The target is a histidine-containing phosphotransfer protein from Triticinae, the wheat subtribe, and the sequence used may be only one domain of it.

Target sequence: MLDLLTSMHLCLKRLVSALLSLLRVAMAAPMLNQPNGLLANMFAAGLLDDQFQELQMLQEGSAPDFIVKVVSLFCEDGERIIGEIAKLLDKPCVDYDKVGGFVHQLKGSSASLGAQRVKNSCIQFQQCCQEKSRDGCLNSLQSVRNDFYDLCSMFKPHASAVPAGPGLNPKV

Starting minibinder, 72 residues: DPLAEAALREILSNPDFREILAEAGVEPTPEKARRLRKLLRVYEAFPGIRENPELRASPKAILRRNFGPDAQ

Predicted structure:
Amino acid sequence: MLDLLTSMHLCLKRLVSALLSLLRVAMAAPMLNQPNGLLANMFAAGLLDDQFQELQMLQEGSAPDFIVKVVSLFCEDGERIIGEIAKLLDKPCVDYDKVGGFVHQLKGSSASLGAQRVKNSCIQFQQCCQEKSRDGCLNSLQSVRNDFYDLCSMFKPHASAVPAGPGLNPKV
Amino acid sequence: DPLAEAALREILSNPDFREILAEAGVEPTPEKARRLRKLLRVYEAFPGIRENPELRASPKAILRRNFGPDAQ
């Protein structure tokens, strides 16, 4: 492990340069106009945490498309989950246990990707579910939606409707 | 390290994680446990990634490269 850590430091510099070049080609063509510093900005803004950095290190040299696929699945699953939550909150009698279940699922997916702001918004949402506050849940859903689409729009410019667009909210 | 032991316990108590590790030929150890749990949680959260033929390297190959006997 110590010898591997020394090798990883040297390889990291070379692999970061090569990986950034490959990621620029694979990720920047449709998603990134500012390939230098986009990920750095996302980390600084708290959109991503060290879990995402771990995924980058695990991807190096093995599966250059791994992160792109995980992000794609996250965006697809998260959009569906947010839609289901919105439907549940629109009912006259809200089933807060089911809402809480979907929120827990999105929190888990966010934590697994390293989507820190989405995860933190889900934690706040869980509190509103426990309090059985419909207005609190609606406000938390909007926060989750905003954080989710901020993240996803940076990876896929058209992966989901921009939160500022009128067609993004299926109920609101 | 209590955090490493907690991570190892989570890995060993999860049948899905144990199955994935057995198929990849990866032995979980306390030294590997925290990093290994991070990847296993991704595979749990996104089942489509585990059996995705579109990936150039299989999920099991990623596990083996990073945590297998030769990664040590």

The target's site is mostly helical, with a loop around Glu60 to Asp65. It mixes nonpolar residues, such as Leu58, Phe66, Val70 and Leu73, with polar ones, such as Gln51, Glu54, Lys69 and Ser109. All structures and effects on binding described here are computed, not measured. Each trial mutates the incumbent, meaning the best binder so far.

## Trial 1: Position 38

Binder lysine 38, in helix 3, lies against target Gln51 and Glu54, with a backbone hydrogen bond to the former. Mutated to arginine, it gives a design that greatly underperforms the start in silico and is discarded. No reliable bound arrangement emerges, so contacts cannot explain the cost of this conservative change.

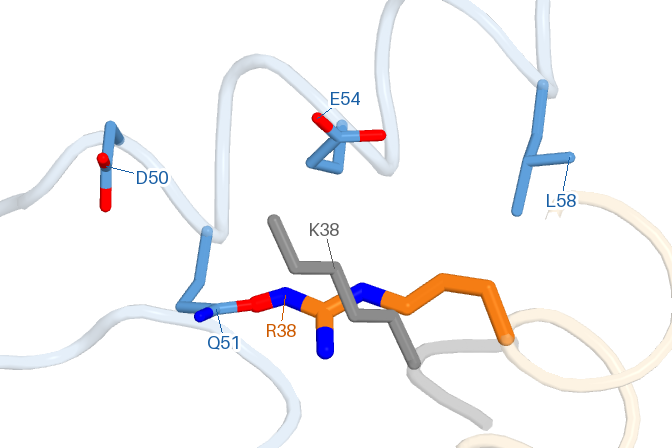
Lysine 38 to arginine, with the old side chain in gray, the new in orange, and target Asp50, Gln51, Glu54 and Leu58 in blue. The close-ups each come from a single predicted structure, whose polar contacts are dashed; the text follows the consensus of the predictions, so the two can differ.

## Trial 2: Positions 38 and 58

Lysine 38 to arginine is now paired with serine 58 to glutamine, at a helix 5 position lacking steady target contact. The pair outperforms the start in silico and becomes the incumbent. Arg38 forms a salt bridge with target Glu54, while binder Arg35 loses its own. Gln58 rests against target Ala63 and Phe66 and hydrogen-bonds to the latter's backbone. Since arginine alone fares badly, glutamine makes the difference, probably through its longer reach.

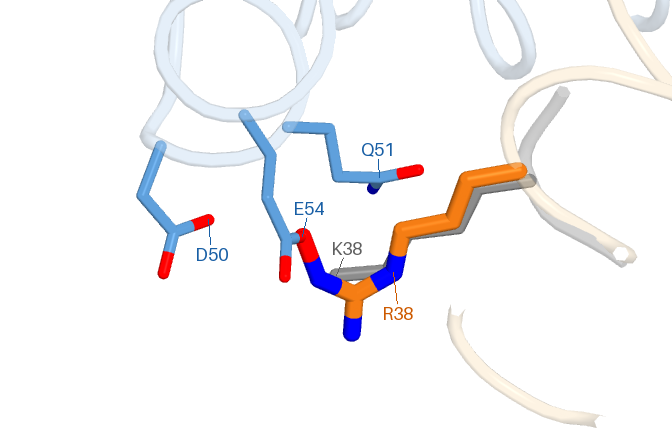
Lysine 38 to arginine beside target Asp50, Gln51 and Glu54.

## Trial 3: Positions 38 and 46

Arginine 38 to asparagine replaces the partner of target Glu54. Phenylalanine 46 to valine replaces a loop residue nestled among target Val70, Leu73, Phe74 and Ser109. In silico the variant underperforms badly and is dropped. Its placement is uncertain, but losing either the charge or the large ring could be responsible.

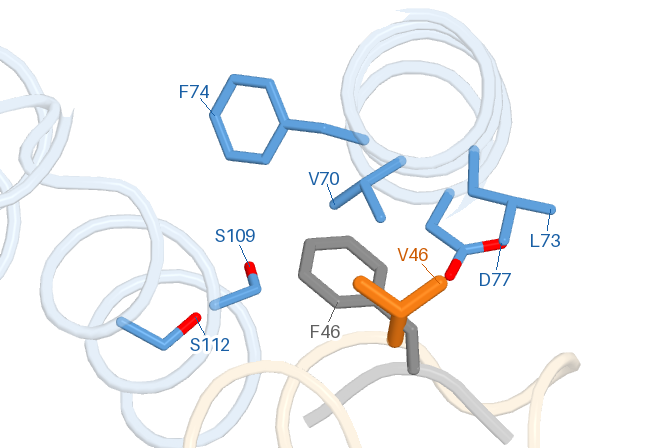
Phenylalanine 46 to valine, overlaid on the earlier pose, near target Val70, Leu73 and Phe74.

## Trial 4: Position 65

Arginine 65 to glutamate reverses a charge in helix 5, against target Gly61 and Ser62. The result matches the incumbent in silico and is not adopted. Glu65 keeps both contacts and hydrogen-bonds to target Ser62, suggesting that this loop does not require a positive partner.

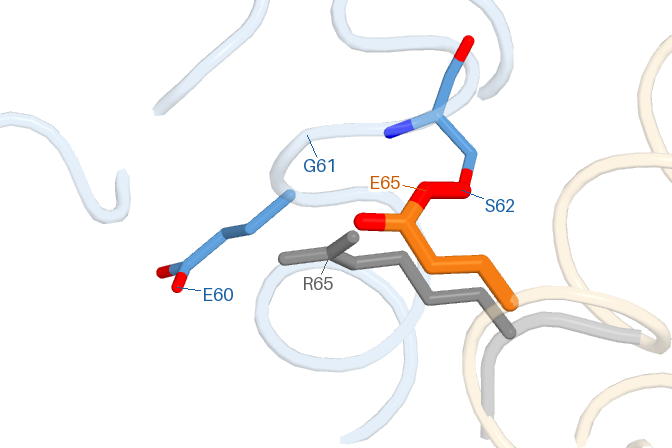
Arginine 65 to glutamate beside target Glu60, Gly61 and Ser62.

## Trial 5: Positions 42, 46 and 62

This trial combines valine 42 to leucine, phenylalanine 46 to tyrosine and isoleucine 62 to valine. Val42 touches target Leu55, Phe66, Val70 and Ser112; Phe46 occupies its largely nonpolar patch; and Ile62 meets target Leu58, Gln59, Ala63 and Phe66. The combination underperforms by a wide margin in silico and is rejected, with no dependable complex. Closely fitted surfaces may tolerate little change in shape, although no single mutation can be blamed.

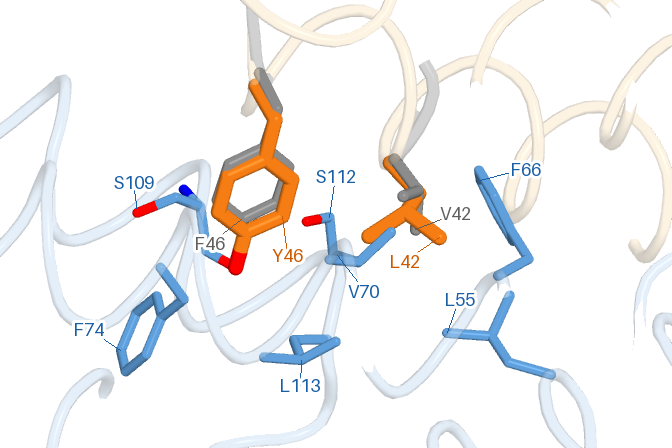
Phenylalanine 46 to tyrosine and valine 42 to leucine, overlaid on the earlier pose, near target Leu55, Phe66, Val70 and Phe74.

## Trial 6: Positions 49 and 55

Isoleucine 49 to glutamine alters a helix 4 contact with target Phe66 and Val70, and leucine 55 to serine alters a helix 5 contact with target Phe66 and Lys69. The incumbent far outperforms this variant in silico and stays. The new contacts are uncertain, but polar side chains plausibly cover this hydrophobic surface poorly.

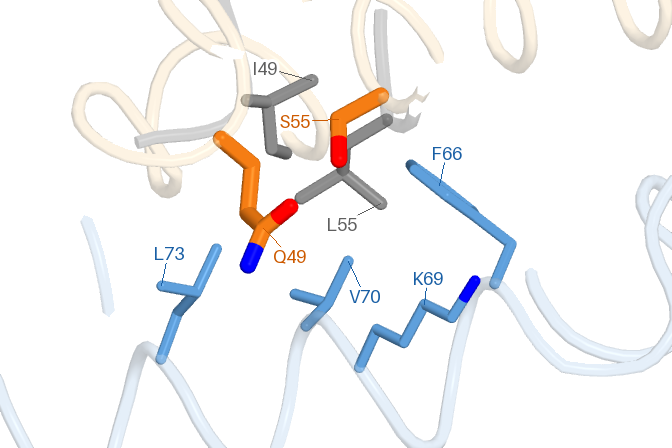
Isoleucine 49 to glutamine and leucine 55 to serine, overlaid on the earlier pose, near target Phe66, Lys69 and Val70.

## Trial 7: Position 48

Glycine 48 to tryptophan adds a large ring where helix 4 just grazes target Leu73. The design severely underperforms in silico and is set aside without a reliable pose. The ring may not fit, or the binder's backbone may need glycine's flexibility.

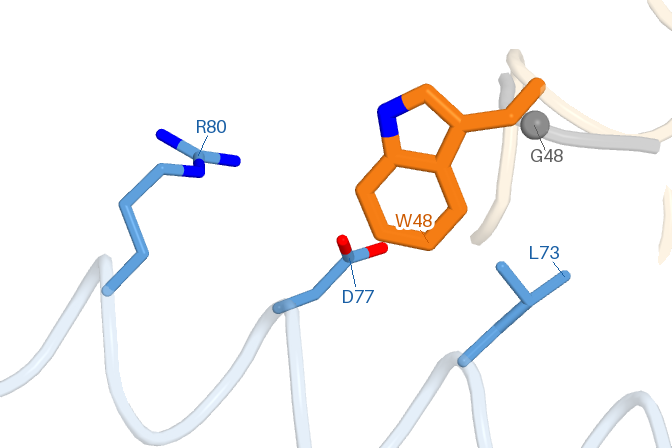
Glycine 48 to tryptophan, overlaid on the earlier pose, near target Leu73, Asp77 and Arg80.

## Trial 8: Positions 39 and 45

Leucine 39 to lysine and alanine 45 to glutamate change helix 3 residues that touch target Phe66 and Ser109, respectively. Together they underperform heavily in silico, and neither is kept. The binder cannot be placed with confidence; burying either new charge without a partner could be costly.

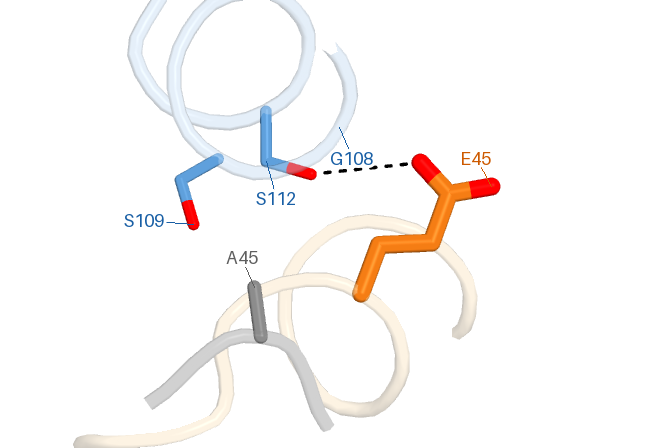
Alanine 45 to glutamate beside target Gly108, Ser109 and Ser112.

## Trial 9: Position 44

Glutamate 44 to isoleucine changes a helix 3 residue with no consistent target contact. This design outperforms the incumbent in silico and replaces it. Ile44 makes no steady contact either, but binder Arg35 regains its salt bridge to target Glu54, and Arg38 gains a backbone hydrogen bond to target Gln51. The benefit appears indirect, perhaps through how the helix sits.

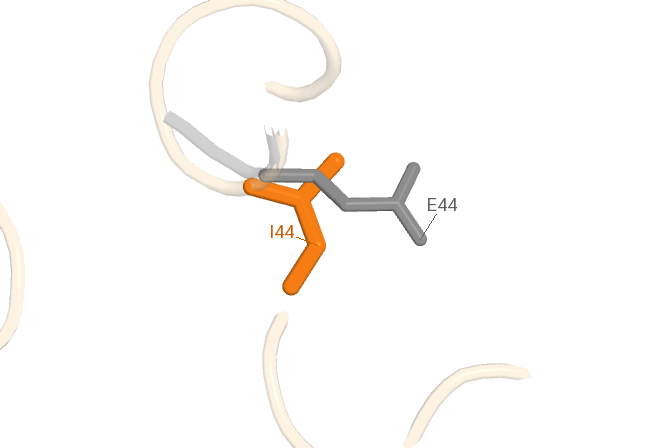
Glutamate 44 to isoleucine, with no target residue near enough to draw.

## Trial 10: Position 46

Phenylalanine 46 to glutamine exchanges the ring lying against target Val70, Leu73, Phe74 and Ser109 for an amide. In silico it greatly underperforms and is rejected. No trustworthy complex results, but this single mutation isolates the importance of Phe46, whose ring probably fills the hydrophobic patch as a flexible polar chain cannot.

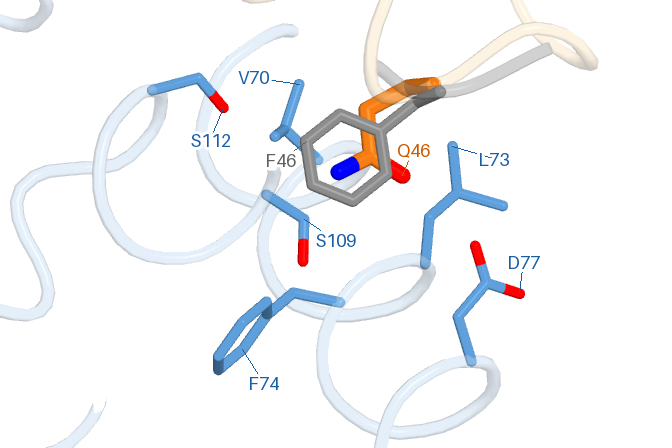
Phenylalanine 46 to glutamine, overlaid on the earlier pose, near target Val70, Leu73, Phe74 and Ser109.

## Trial 11: Positions 35 and 55

Arginine 35 to alanine accompanies leucine 55 to glutamine. Arg35 pairs with target Glu54, while binder Leu55 leans on target Lys69. Underperforming sharply in silico, the variant is dropped. Its pose is unresolved, and either the missing salt bridge or the added polarity could explain the loss.

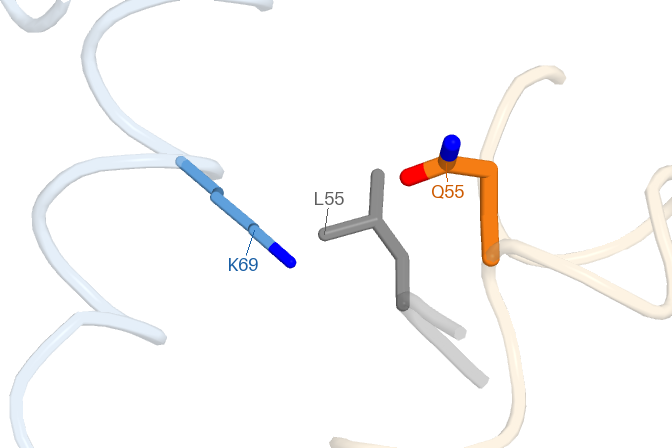
Leucine 55 to glutamine beside target Lys69.

## Trial 12: Positions 45 and 65

The mutations are alanine 45 to leucine and arginine 65 to alanine. Ala45 touches target Ser109, while Arg65 lies along target Gly61 and Ser62 and hydrogen-bonds to the Glu60 backbone. The incumbent far outperforms the pair in silico and remains. With no reliable pose, crowding at position 45 and lost loop contact at 65 are both possible causes.

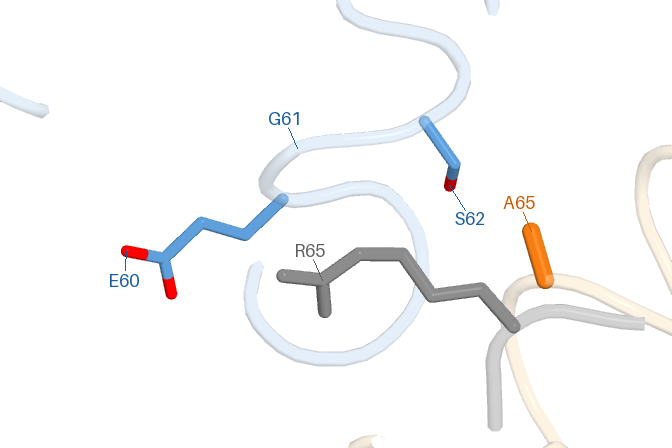
Arginine 65 to alanine, overlaid on the earlier pose, near target Glu60, Gly61 and Ser62.

## Trial 13: Position 58

Glutamine 58 to serine restores the starting residue where the binder meets target Ala63 and Phe66. The reversion strongly underperforms in silico, so glutamine stays. Ser58 has no steady target contact, and binder Val42 and Pro59 lose touch with target Phe66, despite gains elsewhere. As in trial 2, glutamine seems to help seat helix 5.

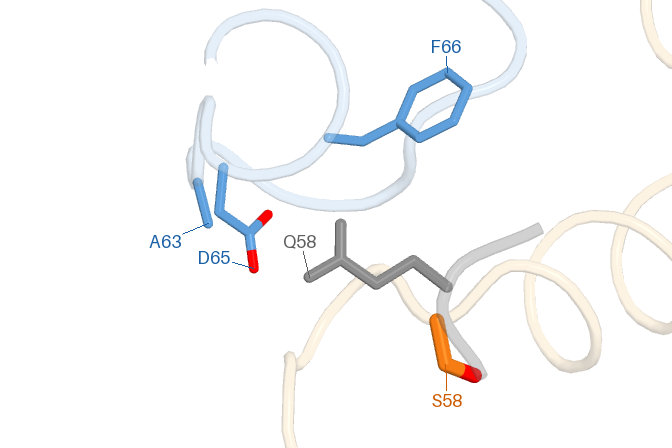
Glutamine 58 to serine beside target Ala63, Asp65 and Phe66.

## Trial 14: Positions 34, 59 and 67

Arginine 34 to proline joins proline 59 to phenylalanine and phenylalanine 67 to tryptophan. Arg34 has no steady target contact, Pro59 touches target Phe66, and Phe67 touches target Leu58. The trio outperforms the incumbent in silico and is carried forward.

Phe59 and Trp67 keep their predecessors' partners, and Pro34 has none. Nearby packing shifts: binder Phe46 reaches target Leu113, Leu39 trades target Phe66 for Leu58, and Val42 leaves target Phe66 and Val70. Larger rings may cover the nonpolar surface better, but the credit cannot be divided.

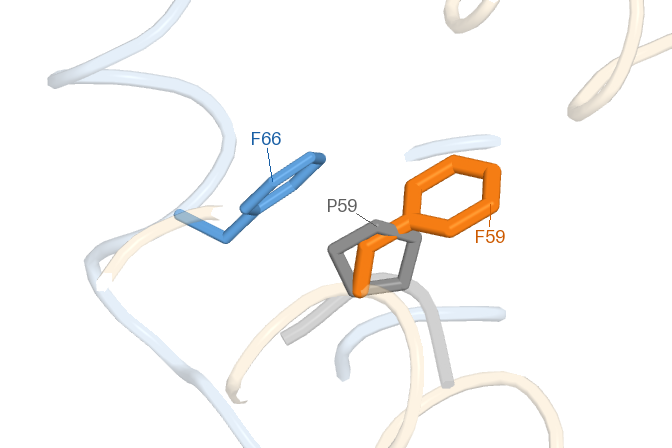
Proline 59 to phenylalanine beside target Phe66.

## Trial 15: Position 38

Arginine 38 to phenylalanine replaces a residue that hydrogen-bonds to target Gln51 and also touches Glu54. It underperforms in silico and is not kept. The ring still meets both residues, but the hydrogen bond disappears, as does binder Phe46's contact with target Leu113. This polar, acidic edge probably suits arginine better.

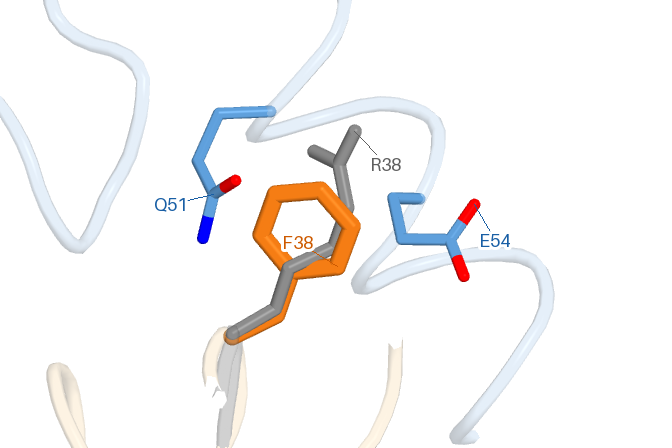
Arginine 38 to phenylalanine near target Gln51 and Glu54, with the old binder overlaid on the new pose.

## Trial 16: Positions 35 and 45

Arginine 35 to histidine changes the salt-bridge partner of target Glu54, and alanine 45 to serine changes a residue brushing target Gly108, Ser109 and Ser112. In silico the variant is about level with the incumbent, which stays. His35 only skims Glu54, and Ser45 keeps the light contacts. The bridge thus seems dispensable here, and serine may fit because it is small.

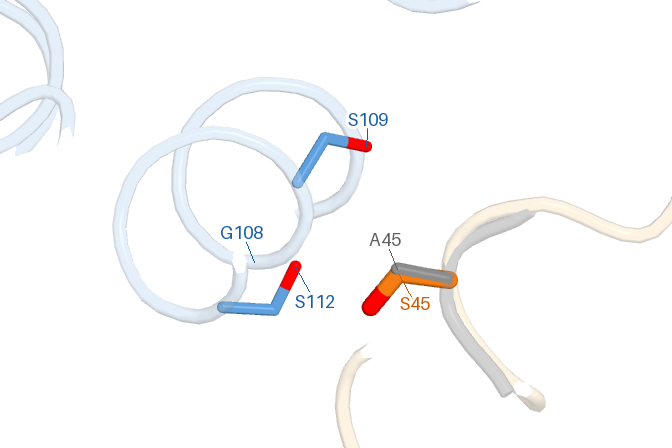
Alanine 45 to serine beside target Gly108, Ser109 and Ser112.

## Trial 17: Positions 55 and 67

Leucine 55 to alanine shortens a side chain against target Phe66 and Lys69, while tryptophan 67 to phenylalanine shrinks the ring on target Leu58. Performance in silico is essentially unchanged, and the incumbent stands. Ala55 makes only faint contact, Phe67 retains its partner, and binder Glu54 settles against target Lys69. Bulk at 55 therefore seems optional, so trials 6 and 11 may reflect polarity or the accompanying mutations.

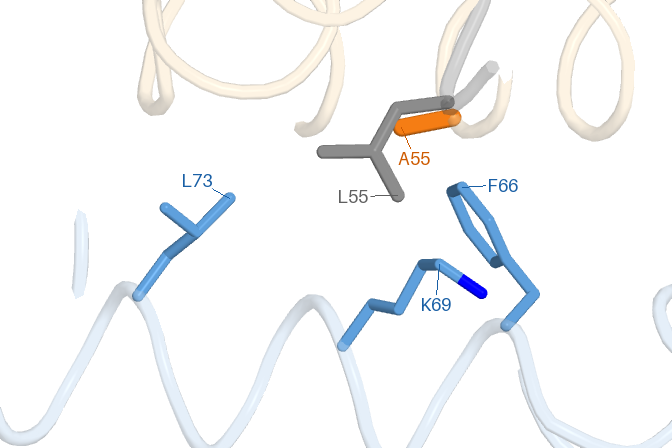
Leucine 55 to alanine beside target Phe66, Lys69 and Leu73.

## Trial 18: Positions 38 and 66

Arginine 38 to phenylalanine, facing target Gln51 and Glu54, comes with asparagine 66 to histidine. Asn66 touches target Leu58 and hydrogen-bonds to its backbone. The pair underperforms in silico and is discarded. His66 preserves those interactions, while Phe38 extends to target Leu55 and Leu58 but lacks the bond to Gln51. Extra nonpolar contact apparently does not make up for arginine.

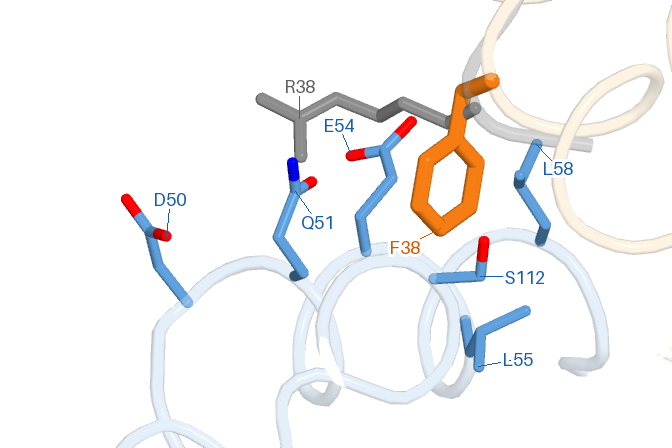
Arginine 38 to phenylalanine among target Gln51, Glu54, Leu55 and Leu58.

## What the target wants

The best design comes from trial 14 and far outperforms the start in silico, with a confidently predicted interface. It carries Pro34, Arg38, Ile44, Gln58, Phe59 and Trp67.

Final sequence: DPLAEAALREILSNPDFREILAEAGVEPTPEKAPRLRRLLRVYIAFPGIRENPELRAQFKAILRRNWGPDAQ

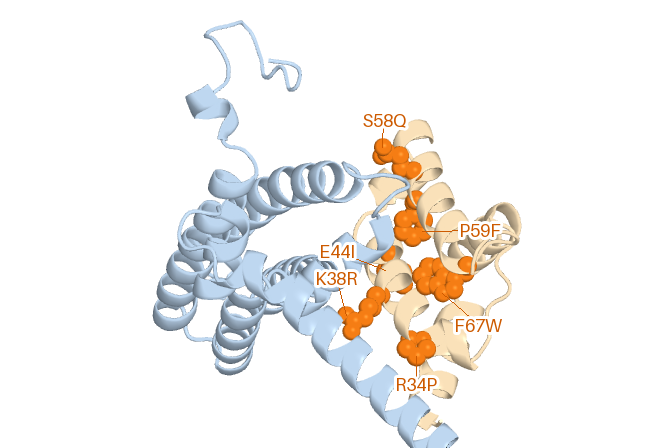
The final complex, with the target in pale blue, the binder in pale orange, and side chains that differ from the start as orange spheres.

The predictions favor a nonpolar center, with binder Phe46 against target Val70, Leu73, Phe74 and Leu113. Hydrophobic residues at binder positions 39, 42, 49, 59, 62 and 67 cover target Leu55, Leu58, Phe66 and Val70, though none is tested alone. At the edges, they favor Arg38 facing target Gln51 and Glu54, provided Gln58 is present to reach the target loop around Ala63. Isoleucine is preferred to glutamate at binder position 44, while positions 35, 55 and 65 allow some variation.

The predictions disfavor glutamine at binder position 46, serine at 58, phenylalanine at 38 and tryptophan at 48. Less certainly, they argue for keeping position 45 small and for avoiding charged or polar side chains at 39 and 49.